Scientist: A cysteine sits in a loop at this site on the target, a SnoaL-like domain-containing protein. We start from a helical minibinder of 94 residues.

The target sequence is MPSSPEETLRRMLDLMLVKDTDAAADLWAEDGVAEFPFAVGTSPRLVTGRDAIRVYLGRLPGVLDMREVPAITVHHMENPDTVVAEFSATGRTLCTGEPYRLDYIAVITVQDGLITRYRDYWNPLATASATGTLPELLDALGTEVAR

The starting binder is GPPDLSDPAVRRRQRRILARELRRIVRKPIRYIRKNADNPESPLDLDTHPEPEVVKKLGDMVYFLYPGLAARLLRVFTEAEVRAQIRGILRASR

Predicted starting complex, target first:
């Protein structure tokens, strides 16, 4: 029986918590897509394909050492292939060494037991503040407007 | 215009400029790692993490948080050379 979207999300988060990012990438369809609708500046808005997703996921532990997912709420849809999840992640950042907490909304679609689409509404201001890069983000955004 | 990287002297100057920028970015995280070497809550302490793992994570931080600089670095350095630069900075921080 193929895993549900909720089971697949929980499995991916568990794999990311133990830093097995290759196994996490294997949960994605070969042509699966990660989207980041709130990305700004030079951050990617789209990562297409399992190979690119593997690179993306492999780099996350160097930025955010996620140690716990203390809360997750899953909202089920009329389409059973898709769920909306609200979850928190806590851990420490490499850049500052300080504890962080970030909250996410994700829309995940799973077909034939593999992630085909993952829309990650991560918060760029909260992430930049947590990683100590807010001044760089604001400068980059100001340069884009200053033409 | 943009520097002509086909000219070896221009390429060598760009490598020096970008290595200095890289050092500025990784100096703070490296200082934190050194100050917290005995702290089990540290994400990257050298007592429990091999040096190549620390170097890789510092590189991943640069690629993820500073993609503009990363693109410029990778025009004049391979990824292995970027790791070698970071390793040198890390070792010099002792």
């Amino acid at each position: 029986m193929p895993s549900s979207p909720e089971e697949t999300l929980r499995r991916m988060l568990d794999l990311m918590l133990v830093k097995d990012t290759d196994a996490a990438a294997d949960l994605w369809a070969e042509d699966g897509v990660a989207e980041f609708p709130f990305a700004v500046g030079t951050s990617p808005r789209l990562v297409t394909g399992r190979d690119a997703i593997r690179v993306y996921l492999g780099r996350l532990p160097g930025v955010l050492d996620m140690r716990e997912v203390p809360a997750i709420t899953v909202h089920h849809m009329e389409n059973p292939d898709t769920v909306v999840a609200e979850f928190s992640a806590t851990g420490r950042t490499l850049c500052t060494g300080e504890p962080y907490r970030l909250d996410y909304i994700a829309v995940i679609t799973v077909q034939d037991g593999l992630i085909t689409r993952y829309r990650d509404y991560w918060n760029p201001l909260a992430t930049a503040s947590a990683t100590g890069t807010l001044p760089e983000l604001l400068d980059a955004l100001g340069t884009e407007v200053a033409r | 215009g943009p520097p002509d990287l086909s000219d070896p002297a221009v390429r060598r100057r760009q490598r020096r400029i970008l290595a200095r920028e890289l050092r500025r970015i990784v100096r703070k995280p490296i200082r934190y790692i050194r100050k917290n070497a005995d702290n089990p809550e540290s994400p990257l302490d050298l007592d429990t993490h091999p040096e190549p793992e620390v170097v890789k994570k510092l590189g991943d931080m640069v690629y993820f948080l500073y993609p503009g600089l990363a693109a410029r670095l990778l025009r004049v350095f391979t990824e292995a050379e970027v790791r070698a630069q970071i390793r040198g900075i890390l070792r010099a921080s002792r």

Colleague: That is the target's Cys95, beside Leu94. All structures and binding effects here are inferred by computation, not observed.

Scientist: How do you rate the binder replacements Ile33 to Glu and Leu58 to Lys: helpful, harmful or neutral?

Colleague: Harmful to predicted binding. Ile33 in helix 1 and Leu58 in helix 2 both graze the target's Leu94. Charges may suit that greasy neighborhood poorly, but the mutant has no reliable pose to check.

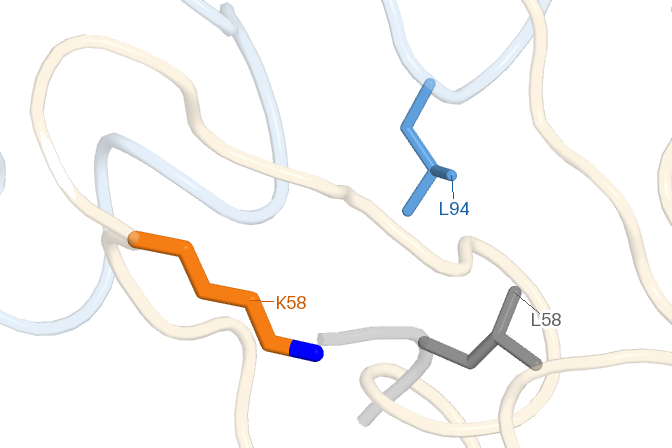
Leu58 to Lys near target Leu94, overlaid on the parent's pose, with the old side chain gray, the new one orange and target residues blue. The close-ups each come from a single predicted structure, whose polar contacts are dashed; the discussion ignores those that don't recur across predictions.

Scientist: Should I prioritize Glu41 to Gln with Met61 to Thr?

Colleague: No, predicted binding falls. The loop residue Glu41 makes salt bridges and backbone hydrogen bonds with the target's Arg67 and Arg92, while Met61 in helix 2 rests on its Cys95. Neutral glutamine cannot form salt bridges, but with the pose uncertain, either replacement could be responsible.

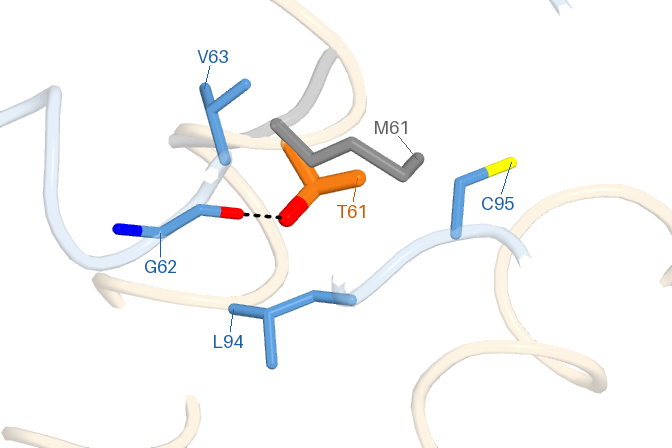
Met61 to Thr, with target Gly62, Val63, Leu94 and Cys95.

Scientist: Is Glu41 to Pro with Leu65 to Ile good or bad news?

Colleague: Bad news: predicted binding suffers. Proline has neither the charge nor a backbone NH. Leu65 in helix 2 nestles against the target's Val63, Cys95, Thr131 and Thr133, where isoleucine's earlier branching may fit less well. No dependable pose emerges.

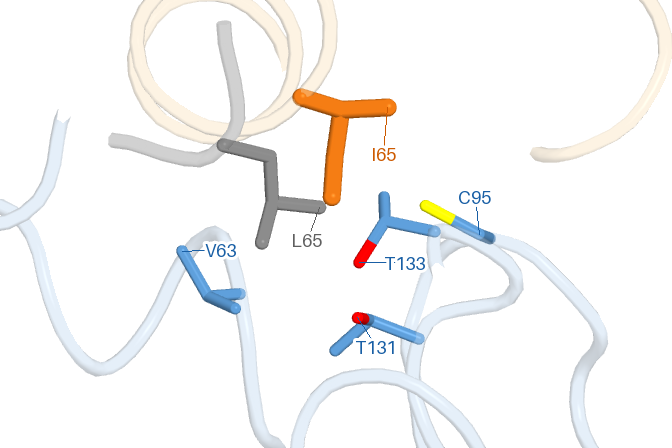
Leu65 to Ile, with target Val63, Cys95, Thr131 and Thr133.

Scientist: How would Glu41 to Lys with Phe64 to Ala change engagement with the target?

Colleague: It weakens predicted engagement, leaving the binder's placement uncertain. Lysine would bring positive charge toward the target's arginines. Alanine removes the helix 2 ring that covers the target's hydrophobic Tyr56, Leu60 and Val63. Either could be costly.

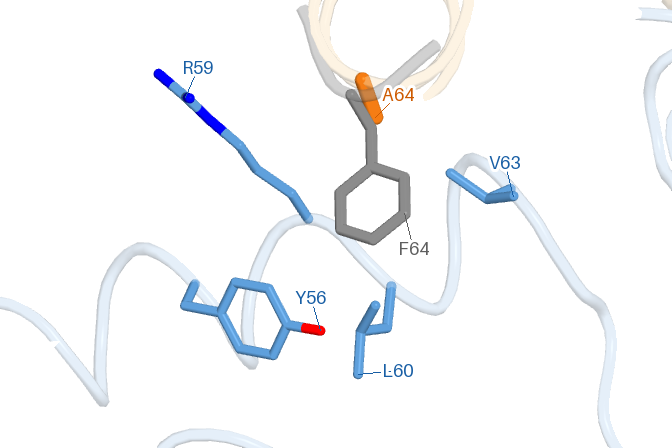
Phe64 to Ala, with target Tyr56, Arg59, Leu60 and Val63.

Scientist: Does Lys57 to Val with Met61 to Asn make a stronger or weaker binder?

Colleague: A far stronger one, by prediction, and it becomes the parent sequence. In helix 2, valine keeps lysine's contact with the target's Gly62 and adds Leu94. Asparagine still touches Cys95, picks up Val63 and hydrogen-bonds to the Gly62 backbone. Short side chains may let these surfaces meet more closely.

Elsewhere, binder Lys28 gains a salt bridge to target Glu136, while binder Asp60 loses its own to target Arg59. The credit belongs to the pair of replacements.

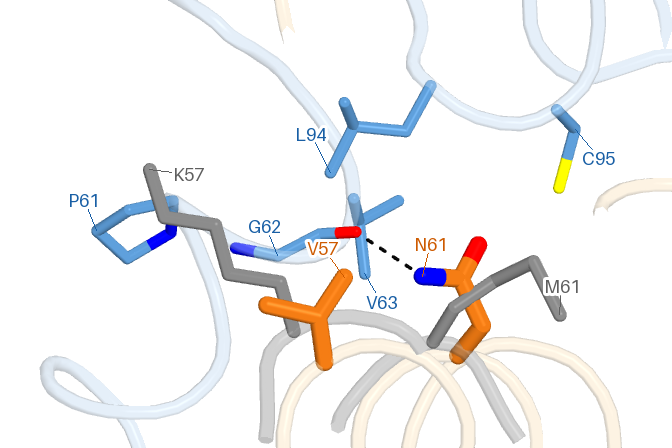
Met61 to Asn and Lys57 to Val, with target Gly62, Val63, Leu94 and Cys95.

Scientist: With Pro29 to Leu and Tyr32 to Gln, would the complex be more or less stable?

Colleague: More stable in the prediction, so both join the parent sequence. Leucine touches the target's Cys95 as proline did, while glutamine only brushes it, where tyrosine lay against Cys95 and Thr96. The contacts don't explain the gain, though removing a proline may steady helix 1.

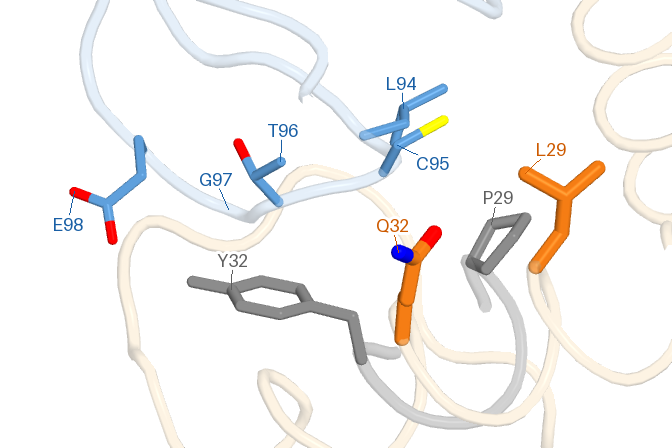
Tyr32 to Gln and Pro29 to Leu, with the target stretch from Leu94 to Glu98.

Scientist: How do you rate Glu41 to Asp with Pro43 to Leu?

Colleague: They hurt predicted binding badly, and no trustworthy pose remains. Aspartate keeps the charge but may be too short to pair as well with the target's Arg67. Pro43 rests on the target's Leu94, and its ring may hold the binder's loop in shape.

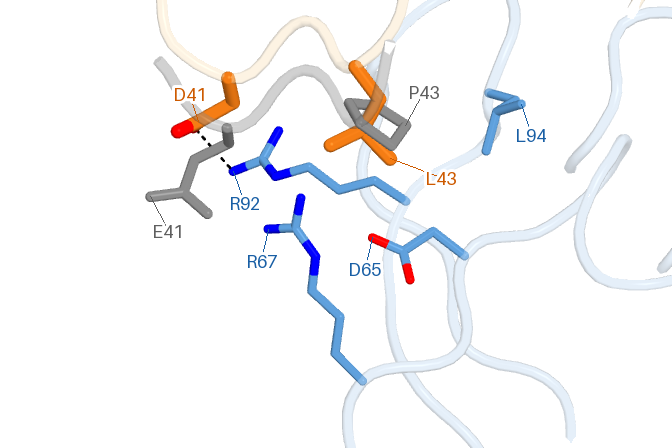
Pro43 to Leu and Glu41 to Asp, with target Asp65, Arg67, Arg92 and Leu94.

Scientist: Should I prioritize Gln32 to Trp with Ile33 to Trp?

Colleague: No, predicted binding falls sharply. Both original residues only skim the target's Cys95. Trp32 lies against Cys95 and Gly132, and Trp33 against Cys95 and Leu94, hydrogen-bonding to the latter's backbone. Yet binder Asn61 loses Cys95. The added bulk may disturb how the helices sit.

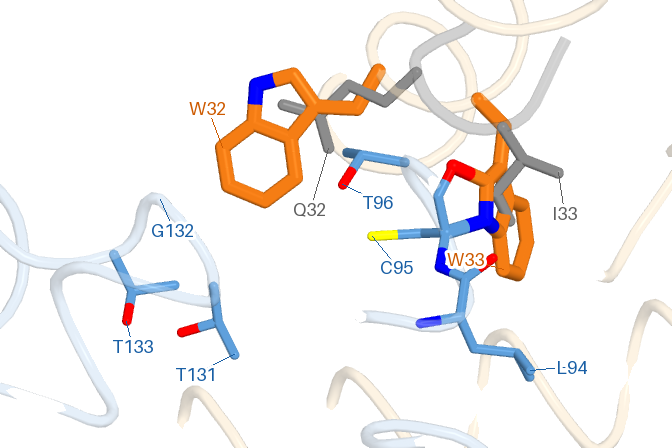
Gln32 to Trp and Ile33 to Trp, with target Leu94 to Thr96 and Thr131 to Thr133.

Scientist: Is Ser42 to Ala with Gly59 to Glu good or bad news?

Colleague: Good news: predicted binding rises, and this is the new parent sequence. Neither position touches the target consistently, before or after, so contacts offer no explanation. Position 42 lies in the loop and 59 in helix 2, which might be firmer without a flexible glycine.

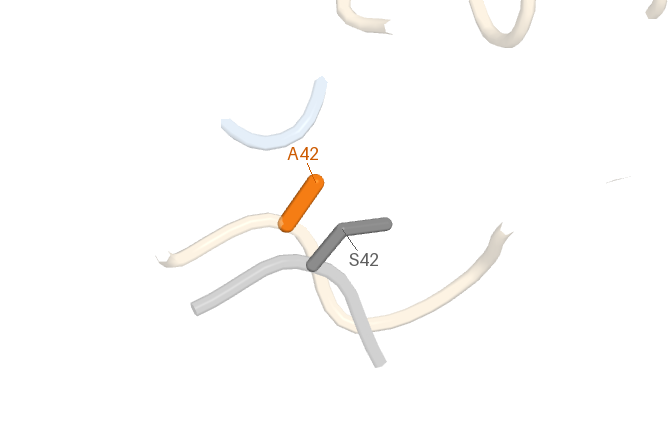
Ser42 to Ala, with no target residue near enough to draw.

Scientist: How would Gln32 to Ala with Tyr63 to Phe change engagement?

Colleague: Predicted engagement is about unchanged, so the parent sequence stays. Gln32 now lies against the target's Cys95 and Thr96, which alanine only grazes. In helix 2, phenylalanine meets the target's Arg59 as tyrosine does, suggesting the hydroxyl is dispensable. Binder Asp60 regains its salt bridge, perhaps offsetting lost contacts around Cys95.

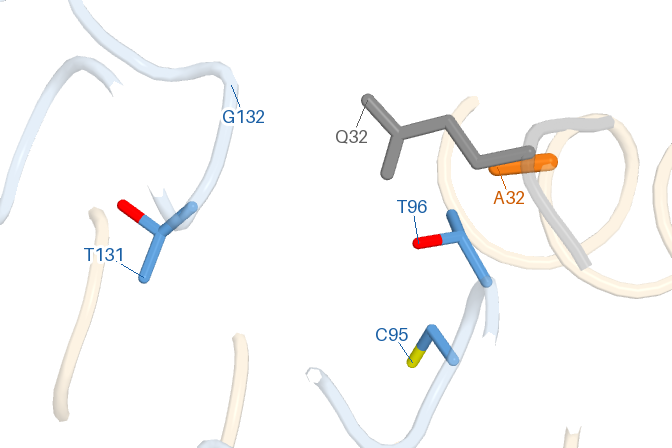
Gln32 to Ala, with target Cys95, Thr96, Thr131 and Gly132.

Scientist: Is the mutant with Leu46 to Ala and Tyr66 to Arg stronger or weaker?

Colleague: Weaker, as modelled. Both are loop positions, and 46 has no lasting target contact either way. Arginine trades tyrosine's packing against the target's Thr133 and Glu136 for a salt bridge with Glu136, and binder Asn61 loses target Val63. The charge pair may not repay the packing, or Leu46 may support the binder's fold.

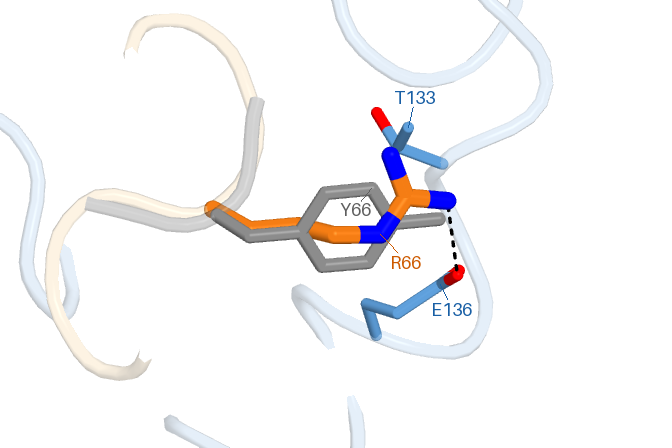
Tyr66 to Arg, with target Thr133 and Glu136.

Scientist: Would Asp60 to Met with Phe64 to Trp make the complex more or less stable?

Colleague: Much less stable, by prediction. In helix 2, methionine keeps aspartate's contact with the target's Gly62 but loses Arg59. Tryptophan covers phenylalanine's patch and reaches the target's Arg59 and Thr127 too. However, binder Val57 leaves Gly62, and binder Lys56 loses its hydrogen bond to the target's Gly58 backbone. The larger ring may wedge the helix away.

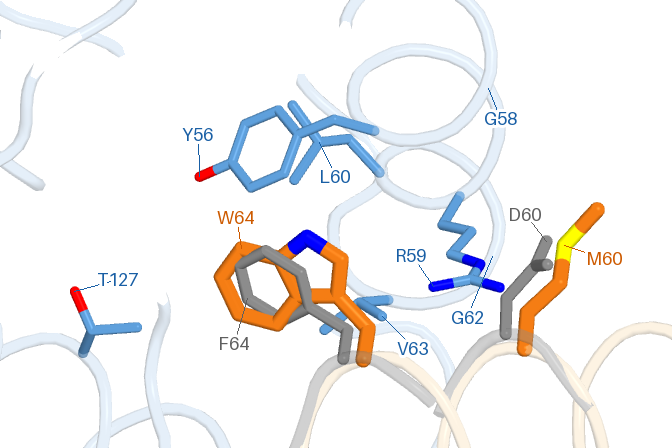
Phe64 to Trp and Asp60 to Met, with target Tyr56, Arg59, Leu60, Gly62, Val63 and Thr127.

Scientist: How do you rate Pro43 to Leu with Val57 to Arg?

Colleague: They hurt predicted binding greatly. Leucine keeps proline's contacts with the target's Asp65 and Leu94 but loses Arg92. Arginine keeps target Gly62 but gives up valine's contact with Leu94. Binder Ile33 and Asn36 also lose hydrogen bonds to the backbone of target Cys95 and Thr96, suggesting that helix 1 shifts.

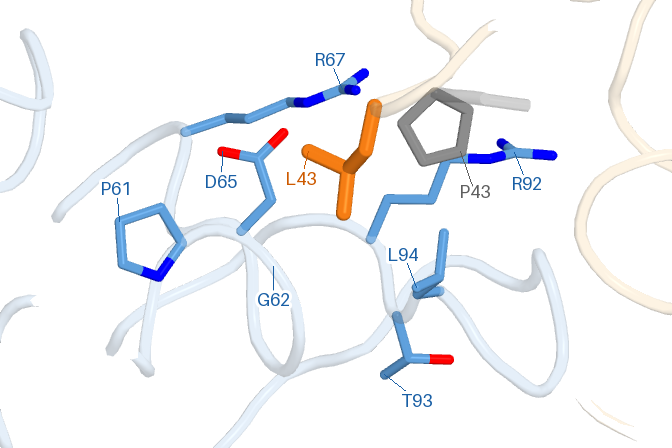
Pro43 to Leu, with target Asp65, Arg67, Arg92 and Leu94.

Scientist: Should I prioritize Asn61 to Met with Arg87 to Ala?

Colleague: No, predicted binding falls. Methionine touches the target's Leu94 and Cys95, but gives up Val63 and the hydrogen bond to Gly62, and helix 1 loses contacts with Cys95. Position 87 in helix 4 has no persistent target contact either way, so losing asparagine is the likelier cause, though untested alone.

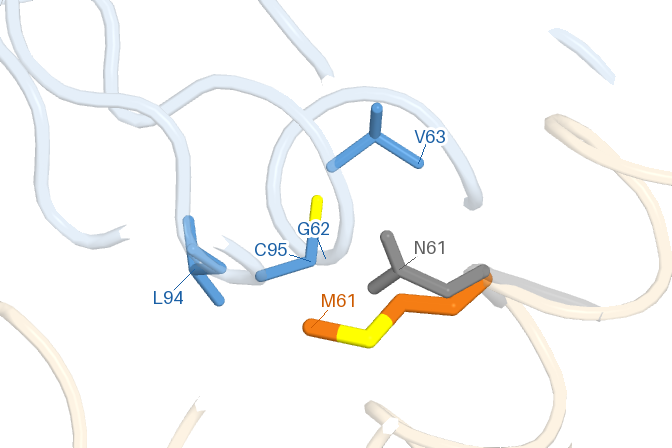
Asn61 to Met, with target Gly62, Val63, Leu94 and Cys95.

Scientist: Is Pro43 to Phe with Tyr63 to Trp good or bad news?

Colleague: Bad news for predicted binding. Phenylalanine keeps the target's Asp65 and Leu94 but swaps Arg92 for Arg67. Tryptophan simply meets the target's Arg59 as tyrosine does, and binder Gln32 slips off target Cys95. Again, the loop may need proline's compact, rigid ring.

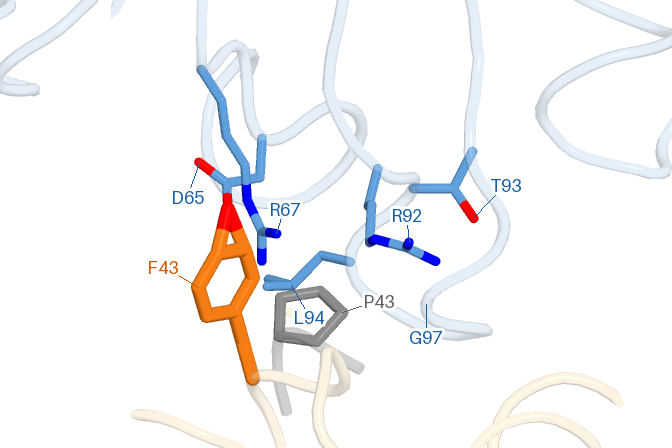
Pro43 to Phe, with target Asp65, Arg67, Arg92 and Leu94.

Scientist: Which design is best overall?

Colleague: The one carrying Pro29 to Leu, Tyr32 to Gln, Ser42 to Ala, Lys57 to Val, Gly59 to Glu and Met61 to Asn. It is predicted to bind far better than the start, with a confidently modelled interface.

Its sequence is GPPDLSDPAVRRRQRRILARELRRIVRKLIRQIRKNADNPEAPLDLDTHPEPEVVKVLEDNVYFLYPGLAARLLRVFTEAEVRAQIRGILRASR

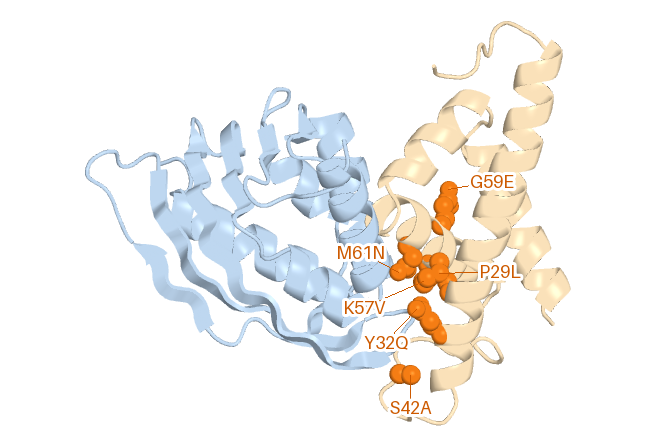
The final complex, with the target pale blue, the binder pale orange and the side chains that differ from the start as orange spheres.

Scientist: So what does this target want from a binder?

Colleague: The predictions favor a close fit around its Leu94 and Cys95, using moderately sized binder residues: hydrophobic Leu29, Ile33 and Val57, with polar Asn61 bonding to the target's Gly62 backbone. They favor binder Phe64 and Leu65 on the hydrophobic patch around target Val63, and binder Tyr66 against target Thr133 and Glu136. In the binder's loop, they favor acidic Glu41 facing target Arg67, with rigid Pro43 nearby. Binder positions 32 and 63 appear to tolerate modest changes.

Since the replacements come in pairs, individual preferences remain inferences. Still, the predictions argue against replacing Glu41 or Pro43, putting charges beside the target's Leu94, or crowding the interface with tryptophans, even when they add contacts.